# Mutating a nanobody against a Paenibacillus transposase-like protein

The target is a transposase-like Mu C-terminal domain-containing protein from Paenibacillus, possibly just one domain of it.

Target sequence: MSSYNSIGIATITSRGIKFNNLNYSCSRAISEQWYEHAQKYGETQIMVFYNITDLSKIWIRLVNSVYEIDEIEIADLMVREEISDLKLEKYFESIQKLKSLRNTKRKVESNE

Starting nanobody: EVQLVESGGGLVQAGGSLRLSCVASGITFSRSQMAWYRQPPGNERDWVATIYEDYTFYADSVKGRFTVSRDNAKNTLYLQMNSLEPEDTATYYCWDQNNRIWGQGTLVTVSS

Backbone model:
Amino acid sequence: MSSYNSIGIATITSRGIKFNNLNYSCSRAISEQWYEHAQKYGETQIMVFYNITDLSKIWIRLVNSVYEIDEIEIADLMVREEISDLKLEKYFESIQKLKSLRNTKRKVESNE
Amino acid sequence: EVQLVESGGGLVQAGGSLRLSCVASGITFSRSQMAWYRQPPGNERDWVATIYEDYTFYADSVKGRFTVSRDNAKNTLYLQMNSLEPEDTATYYCWDQNNRIWGQGTLVTVSS
């Protein structure tokens, strides 16, 4: 089961799926050319699910209209190099601290 | 084939109300993420409102005045527009995010 606890609205742009001033991407967005479409025809909004304590990924629920089956896409945070600014660096530092604490806790538990 | 057909537009005085409808065919409507956009004369298309299951989201400019809803038995998306202002004058389009399909639009003209 996914570990999301919140719902929001993101914007599909020519540079990614923008949510909370961060850009995300998933393979389905690339294969269906969502970003090219946004460049040519304008931005659209999409509902996303997320975890307020871990913004490294967001989830997008999509319906396959032919088979009427729900599909869940996980969009990951995009590479920072195209997003410069002190604000974003502070955000990434916080995420890395959280991931480091989780990894350290996991190592301690498995050694016992 | 997925088709979306909007209706309910027209000429209305400022302060008035209109209800727009969008009838969908060729999809399982209950699980689709649906939205309303509007394009003022000579301007870009702007997001208005999104509905997915029981979740609703609104642009700040329409919050408190517009209500998006749907009737899954009728495969119909609605936009109730109250307290209309001349700035609401636009062609209103319905959008199906899952199939990435636009309707043909319905014109709303709000006179002062």

The site centres on target strands bearing the hydrophobic Ile7, Ile9, Ile46, Met47 and Val63 and the charged Arg61, Glu68 and Asp70, with Trp34 on a helix. Numbering is sequential along each chain, not an antibody scheme. Below, target residues are labelled as such, and all others are the binder's.

Initially, CDR1 meets target Glu68, Asp70, Ile46 and Met47, while CDR2 covers target Ile7, Ile9, Met47 and Arg61. CDR3 reaches target Trp34, Ile46 and Val63, and framework aromatics lie against target Thr44 and Gln45.

Every structure and outcome here is a computed prediction, not a laboratory measurement. Each design is made from, and compared with, the best so far, called the incumbent.

## Y55F and N98F

With Y55F and N98F, predicted binding moves downward. In the incumbent, Tyr55 rests on target Ile7 and Met47, and Asn98 on target Val63. One mutation removes a hydroxyl and the other replaces an amide with a bulky ring. The variant cannot be placed reliably, so contacts do not explain the decline.

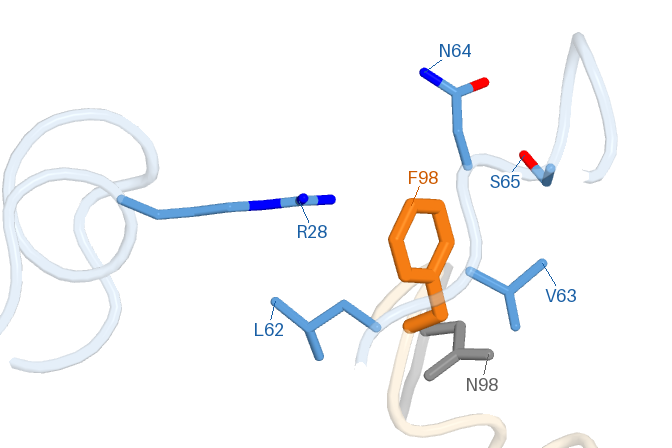
N98F overlaid on the earlier pose near target Arg28, Val63 and Ser65, with the old side chain gray, the new one orange and target residues blue. These views use one predicted model apiece and draw its polar contacts as dashes; a bond that most other predictions lack is treated as absent in the text.

## I27L, T28I and N99I

For the I27L, T28I and N99I variant, predicted affinity improves. Thr28 hydrogen-bonds to target Glu68; Ile28 gives up that bond but lies across target Val63, Ser65 and Glu68. Leu27 grazes target Ser65, and Ile99 has no stable partner. Broader packing at 28 is a plausible, though not isolated, cause. This design becomes the incumbent.

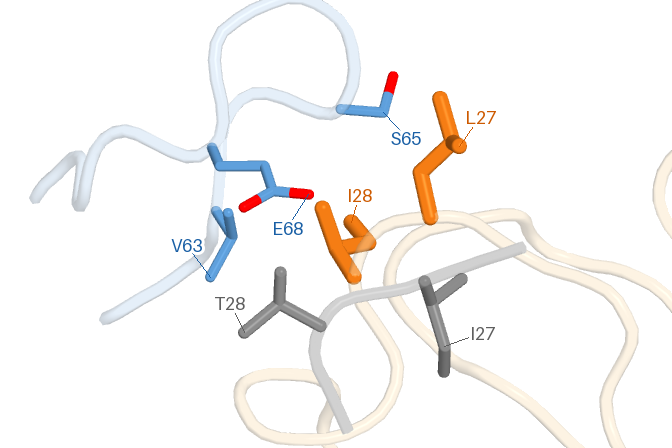
T28I and I27L beside target Val63, Ser65 and Glu68.

## R31P, Y52H, Y55R and R100S

Together, R31P, Y52H, Y55R and R100S seem to diminish predicted affinity greatly. No dependable pose emerges. The mutations remove Arg31, which pairs with target Asp70, and Arg100, which leans on target Trp34. They also replace two tyrosines covering target Met47, one with a charged residue. Any of these could be costly.

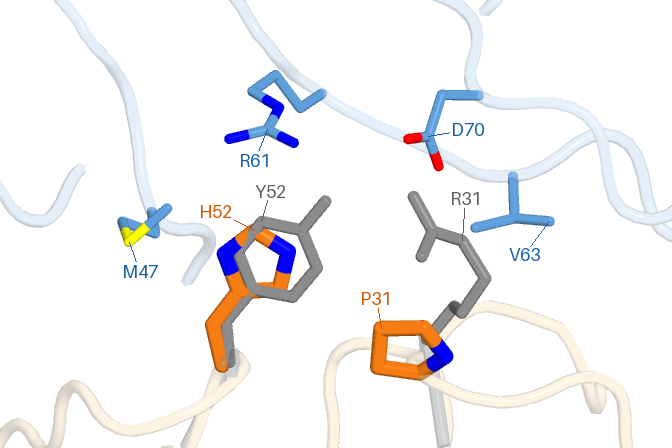
Y52H and R31P overlaid on the earlier pose, with target Met47, Arg61, Val63 and Asp70.

## I28R, Y52F, Y55W and Q97S

The model suggests that I28R, Y52F, Y55W and Q97S leave affinity far lower than before. The aromatic replacements keep their partners, and Trp55 adds target Phe49. However, Arg28 only skims target Ser65, Ser97 loses target Ile46, and Trp95 leaves target His37. The lost packing may outweigh the gain.

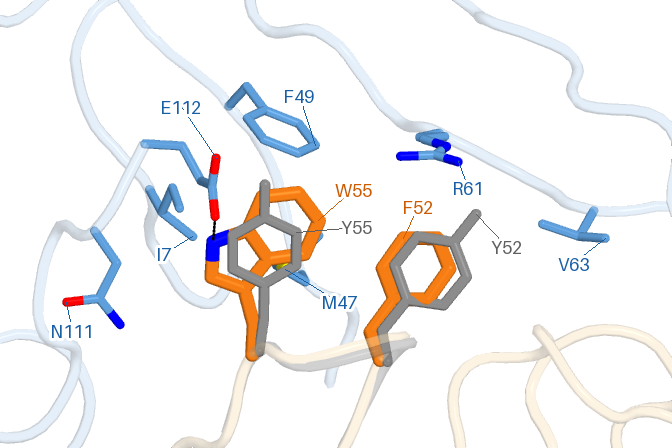
Y55W and Y52F near target Ile7, Met47, Phe49 and Arg61, with the old binder overlaid on the new pose.

## T50V and F57N

Think of T50V and F57N as a large downgrade to predicted binding. Phe57 spans target Ile7, Gly8, Ile9 and Met47, whereas the smaller, polar Asn57 reaches only target Ile9. Val50 also touches that isoleucine more lightly than Thr50 does. Poorer coverage of this hydrophobic patch is the likely problem.

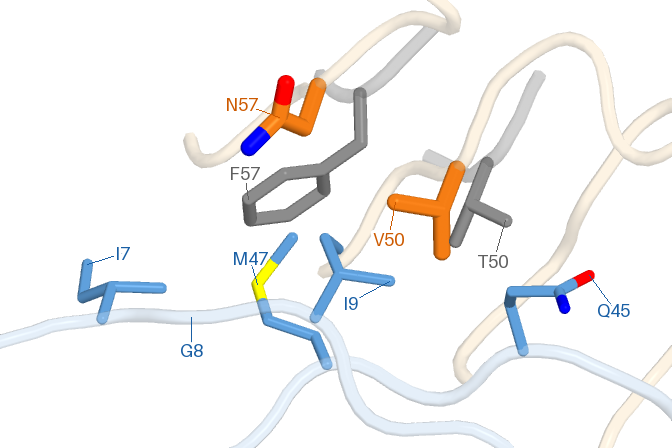
F57N and T50V beside target Ile7, Gly8, Ile9 and Met47.

## T50A and N98L

With T50A and N98L present, the binder's hold is expected to loosen sharply. The short Ala50 nearly loses target Ile9. Leu98 sits against target Val63 and Ser65, but its side chain cannot reproduce the hydrogen bond from Asn98 to the target Val63 backbone. Either loss could matter.

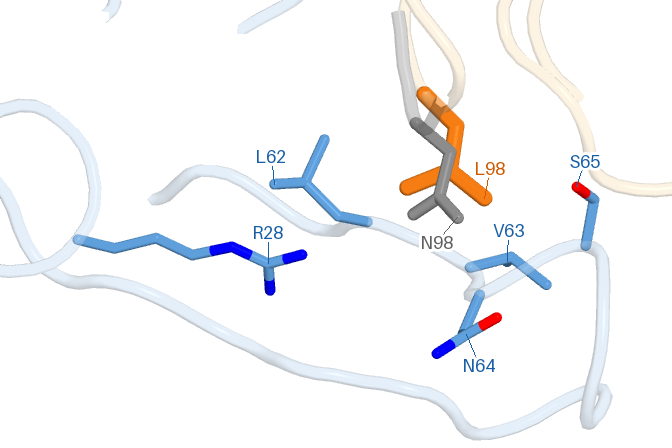
N98L beside target Arg28, Val63 and Ser65.

## R31V and Y52F

For R31V and Y52F, the direction of predicted binding is downward. Val31 still meets target Val63 and removes a like-charge encounter with target Arg61, but forfeits the salt bridge to target Asp70. Phe52 retains tyrosine's contacts with target Met47 and Arg61, making the lost bridge the more visible suspect.

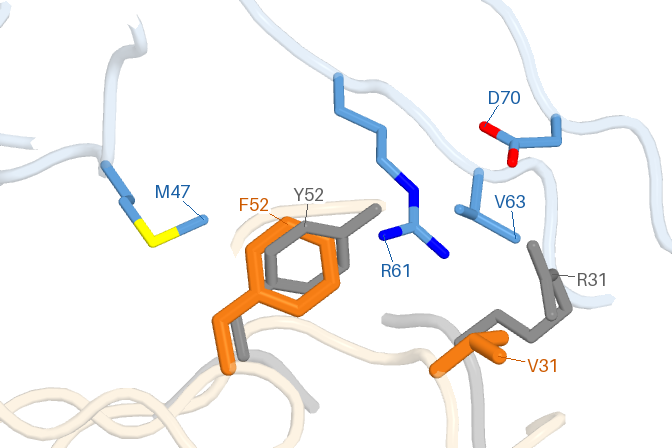
Y52F and R31V beside target Met47, Arg61, Val63 and Asp70.

## F29L, S32Y, Q97W and I99N

For the F29L, S32Y, Q97W and I99N variant, computed affinity improves. Ser32 has no stable partner, but Tyr32 reaches target Val63 and hydrogen-bonds to target Glu68. Where Gln97 meets only target Ile46, Trp97 adds target Ile12 and Trp34, plus hydrogen bonds to target Thr44 and the target Gln45 backbone. Positions 29 and 99 make no lasting contact.

The pose shifts, giving salt bridges from Arg31 to target Glu68 and from Arg100 to target Glu32. Arg31 also moves clear of target Arg61, while Gln33 and Trp95 lose some packing. The larger residues at 32 and 97 probably fill unused space, though neither is tested alone. All four mutations carry forward.

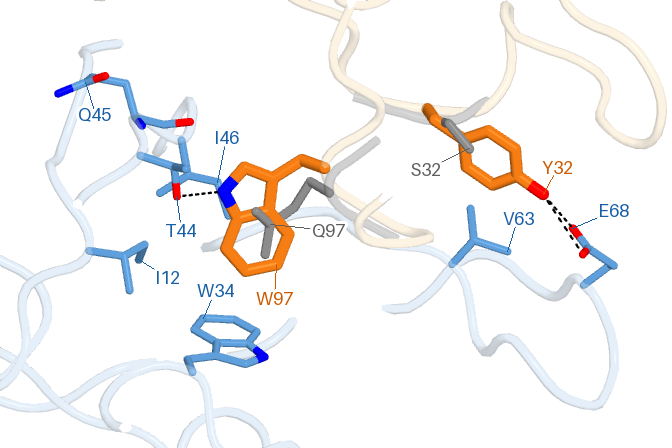
Q97W and S32Y with target Ile12, Trp34, Ile46, Val63 and Glu68.

## Q33K and R100K

Q33K and R100K appear to cut modelled affinity steeply. In the incumbent, Gln33 bonds to the target Met47 backbone, and Arg100 engages target Glu32 and Trp34. The variant docks differently, with Lys33 pairing with target Glu71 and Glu73, and Lys100 against target Tyr67. New salt bridges need not mean a better interface.

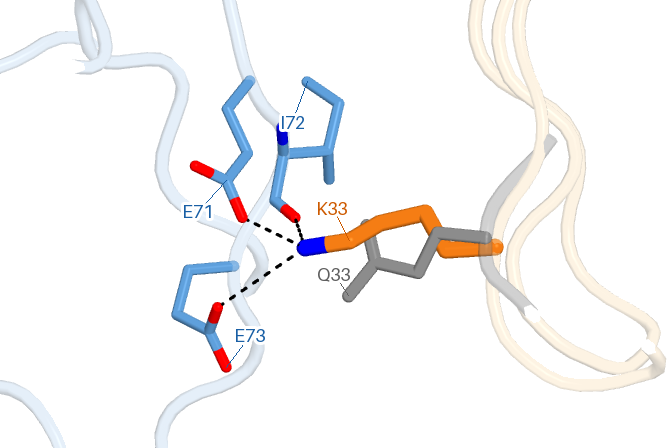
Q33K near target Glu71, Ile72 and Glu73, with the old binder overlaid on the new pose.

## Y32F, Y55I and R100K

The model suggests that Y32F, Y55I and R100K leave affinity lower than before. Phe32 keeps target Val63 but lacks the hydroxyl to bond to target Glu68. Ile55 keeps target Ile7 and Met47 but misses target Phe49. Lys100 preserves the bridge to target Glu32 but leaves target Trp34, and Arg31 slips off target Val63. These losses cannot be weighed separately.

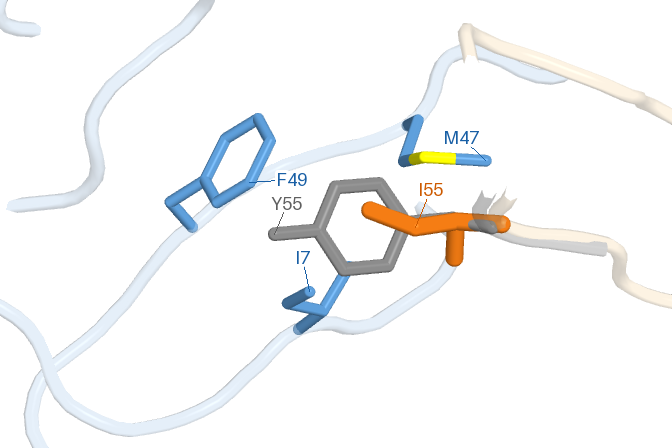
Y55I beside target Ile7, Met47 and Phe49.

## Y55I and W97M

Think of Y55I and W97M as an upgrade to predicted binding. This time Ile55 matches tyrosine's contacts with target Ile7, Met47 and Phe49. Met97 loses tryptophan's hydrogen bonds yet still covers target Ile12, Trp34 and Ile46.

Elsewhere, Asn98 gains hydrogen bonds to target Arg28 and Asn99 bonds to target Ser65, while Arg100 loses target Glu32. Flexible methionine may let CDR3 settle better, although the two mutations are not separated. Both enter the incumbent.

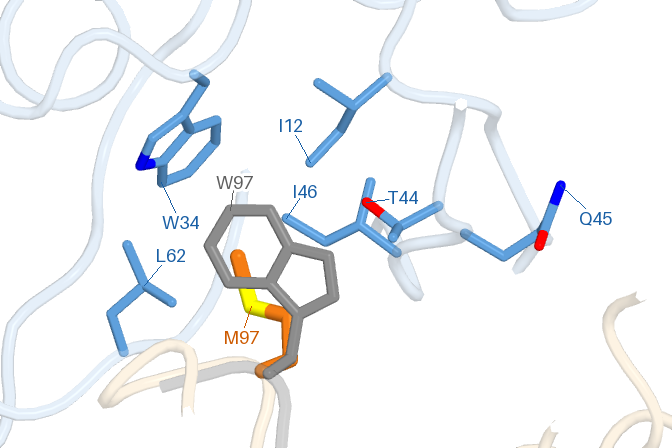
W97M among target Ile12, Trp34, Thr44 and Ile46.

## I55Y, F57M and N98I

Given I55Y, F57M and N98I, the binder's grip is predicted to weaken greatly, and its placement is uncertain. Tyr55 features in earlier incumbents, so suspicion falls on removing the Phe57 ring and the Asn98 amide, a residue that hydrogen-bonds with target Arg28, Val63 and Ser65.

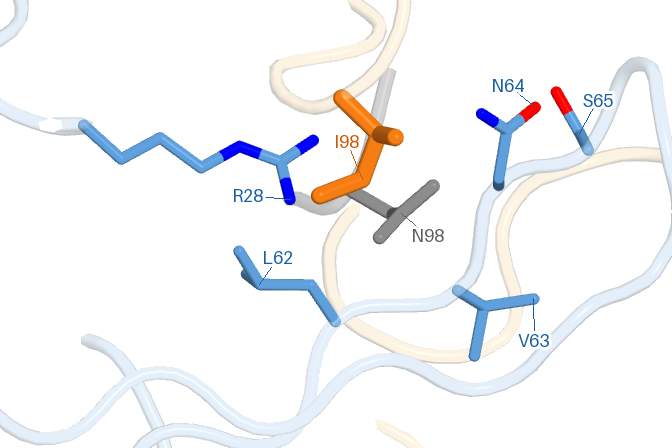
N98I beside target Arg28, Val63 and Ser65.

## Y32Q, T50V and R100K

Y32Q, T50V and R100K send predicted binding steeply downward. They alter the residues resting on target Val63, Ile9 and Trp34, respectively. Valine resembles threonine in size and lysine keeps arginine's charge, but without a trustworthy pose their effects, and glutamine's, remain unexplained.

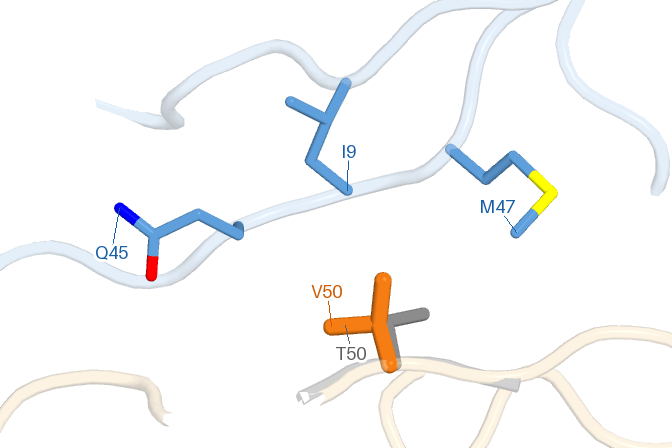
T50V overlaid on the earlier pose, with target Ile9, Gln45 and Met47.

## Y32P, E53Q, F57W and M97W

For the Y32P, E53Q, F57W and M97W variant, expected affinity declines sharply. No convincing arrangement is found. Proline cannot replace tyrosine's bond to target Glu68, neutral Gln53 cannot form glutamate's salt bridge with target Arg61, and Trp57 may crowd the patch around target Gly8.

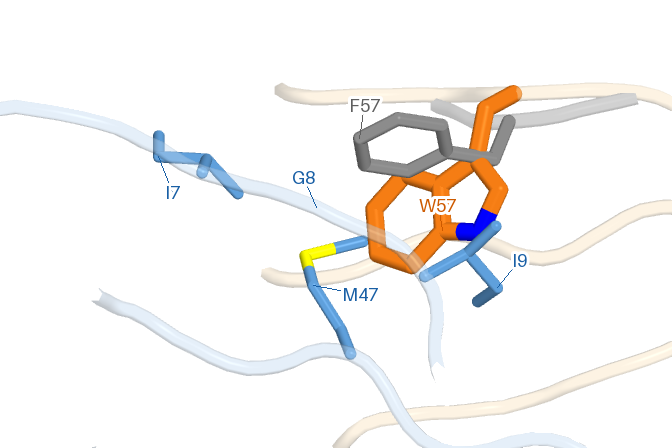
F57W overlaid on the earlier pose, with target Ile7, Gly8, Ile9 and Met47.

## Y32N and N99T

Y32N and N99T seem to diminish computed affinity greatly. The shorter Asn32 only brushes target Val63 and loses the bond to target Glu68, while Thr99 loses target Ser65. Although Gln33 regains target Ile46, Arg31 loses its bridge to target Glu68, and Arg45 and Asn98 lose hydrogen bonding. The disruption apparently spreads beyond the mutated residues.

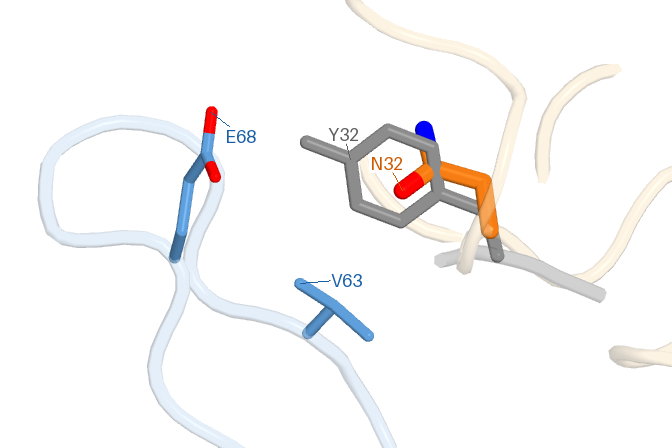
Y32N beside target Val63 and Glu68.

## I55V, F57G and N98S

The model suggests that I55V, F57G and N98S leave affinity far below the incumbent's. Every replacement is smaller, and the binder sits differently. Val55 moves to target residues Tyr4 through Ile7, Gly57 hardly reaches target Ile7, and Ser98 lacks asparagine's hydrogen bonds. The removed atoms probably help fix the original orientation.

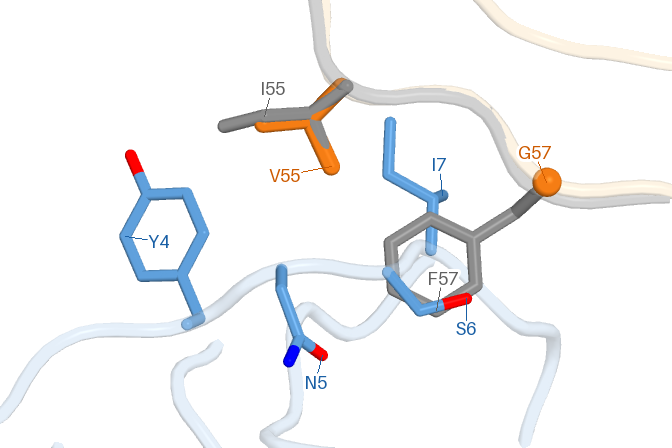
I55V and F57G near target Tyr4, Asn5, Ser6 and Ile7, with the old binder overlaid on the new pose.

## F57W and N98D

Think of F57W and N98D as a major downgrade to modelled binding. Aspartate might look suited to target Arg28, but its side chain cannot donate a hydrogen bond to the target Val63 backbone. Tryptophan may also be too bulky for phenylalanine's place. With the pose unresolved, both explanations are tentative.

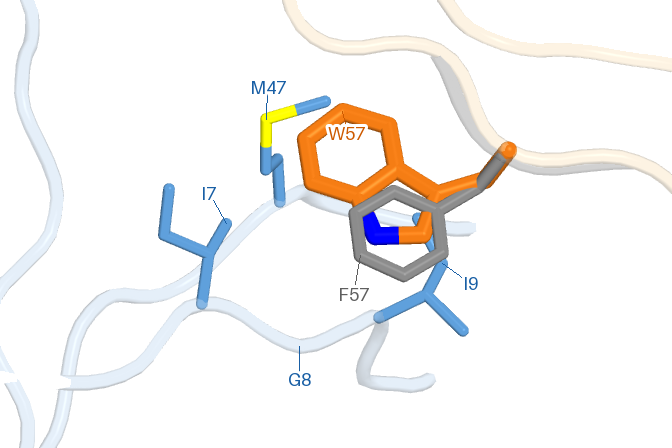
F57W superimposed on the earlier pose beside target Ile7, Gly8, Ile9 and Met47.

## R31E, Y32D, I55T and F57L

With R31E, Y32D, I55T and F57L present, the hold is expected to loosen greatly. Positions 31 and 32 lose their contacts, plausibly because target Glu68 and Asp70 repel the new acids. In a different pose, Thr55 keeps isoleucine's partners, while Leu57 leaves target Ile9 and Met47 for the target's N-terminal stretch and target Phe49.

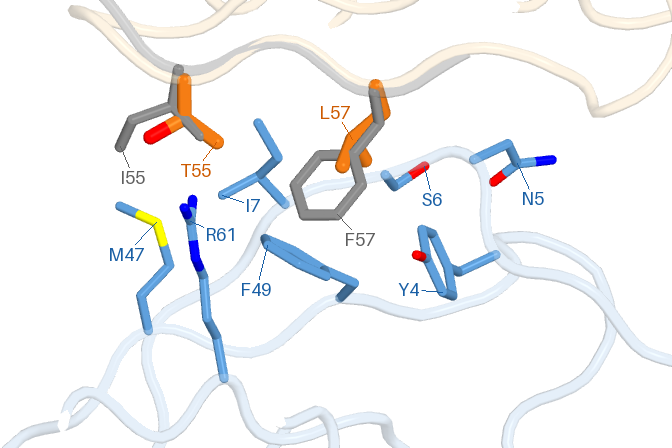
F57L and I55T near target Tyr4, Ile7, Met47 and Phe49, with the old binder overlaid on the new pose.

## T50H, F57M and R100E

For T50H, F57M and R100E, predicted binding heads sharply downward. Thr50 and Phe57 both cover target Ile9, so that patch changes twice, and the charge beside target Trp34 is reversed. The variant has no reliable placement from which to identify the cause.

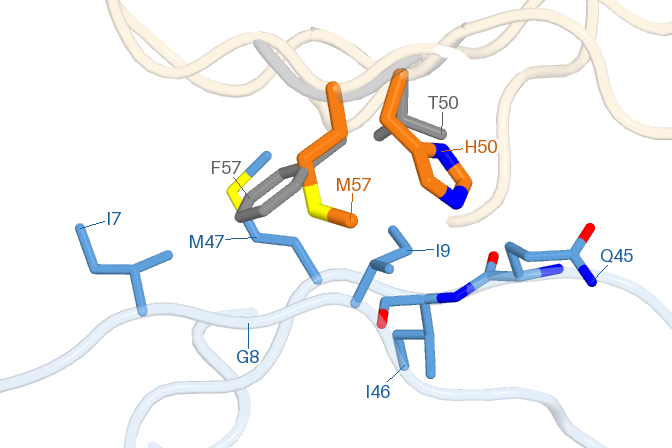
F57M and T50H overlaid on the earlier pose, with target Ile7, Ile9, Gln45 and Met47.

## What this target wants from a binder

The best design is the incumbent produced by Y55I and W97M. Relative to the start it carries I27L, T28I, F29L, S32Y, Y55I and Q97M, with far better predicted binding and a confidently modelled interface.

Final sequence: EVQLVESGGGLVQAGGSLRLSCVASGLILSRYQMAWYRQPPGNERDWVATIYEDITFYADSVKGRFTVSRDNAKNTLYLQMNSLEPEDTATYYCWDMNNRIWGQGTLVTVSS

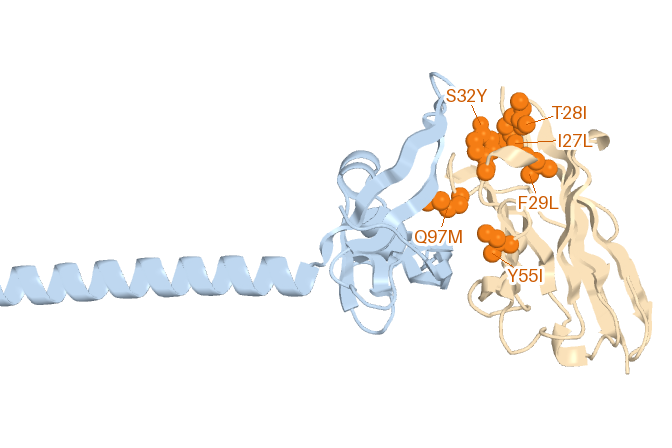
The final complex, with the target pale blue, the binder pale orange and side chains that differ from the start as orange spheres.

In CDR1, the predictions favor a positive Arg31 facing target Glu68 and Asp70, and Tyr32, which offers both a ring for target Val63 and a hydroxyl for target Glu68. Gln33 and framework Tyr37 hydrogen-bond to the target backbone, while Trp47, Trp95 and Trp102 pack around target Thr44 and Gln45.

In CDR2, they favor Phe57 and Thr50 over target Ile9, Tyr52 and a hydrophobic Ile55 against target Met47 and Phe49, and an acidic Glu53 for target Arg61. In CDR3, they favor a sizeable hydrophobic residue at 97 among target Ile12, Trp34 and Ile46, hydrogen-bonding asparagines at 98 and 99, and Arg100 against target Trp34.

The predictions disfavor acids at 31 and 32, lysine at 33, and trading Tyr32 for something smaller. Every design replacing Thr50, Phe57, Asn98 or Arg100 also falls behind. Because mutations always come in groups, these are recurring patterns rather than isolated effects.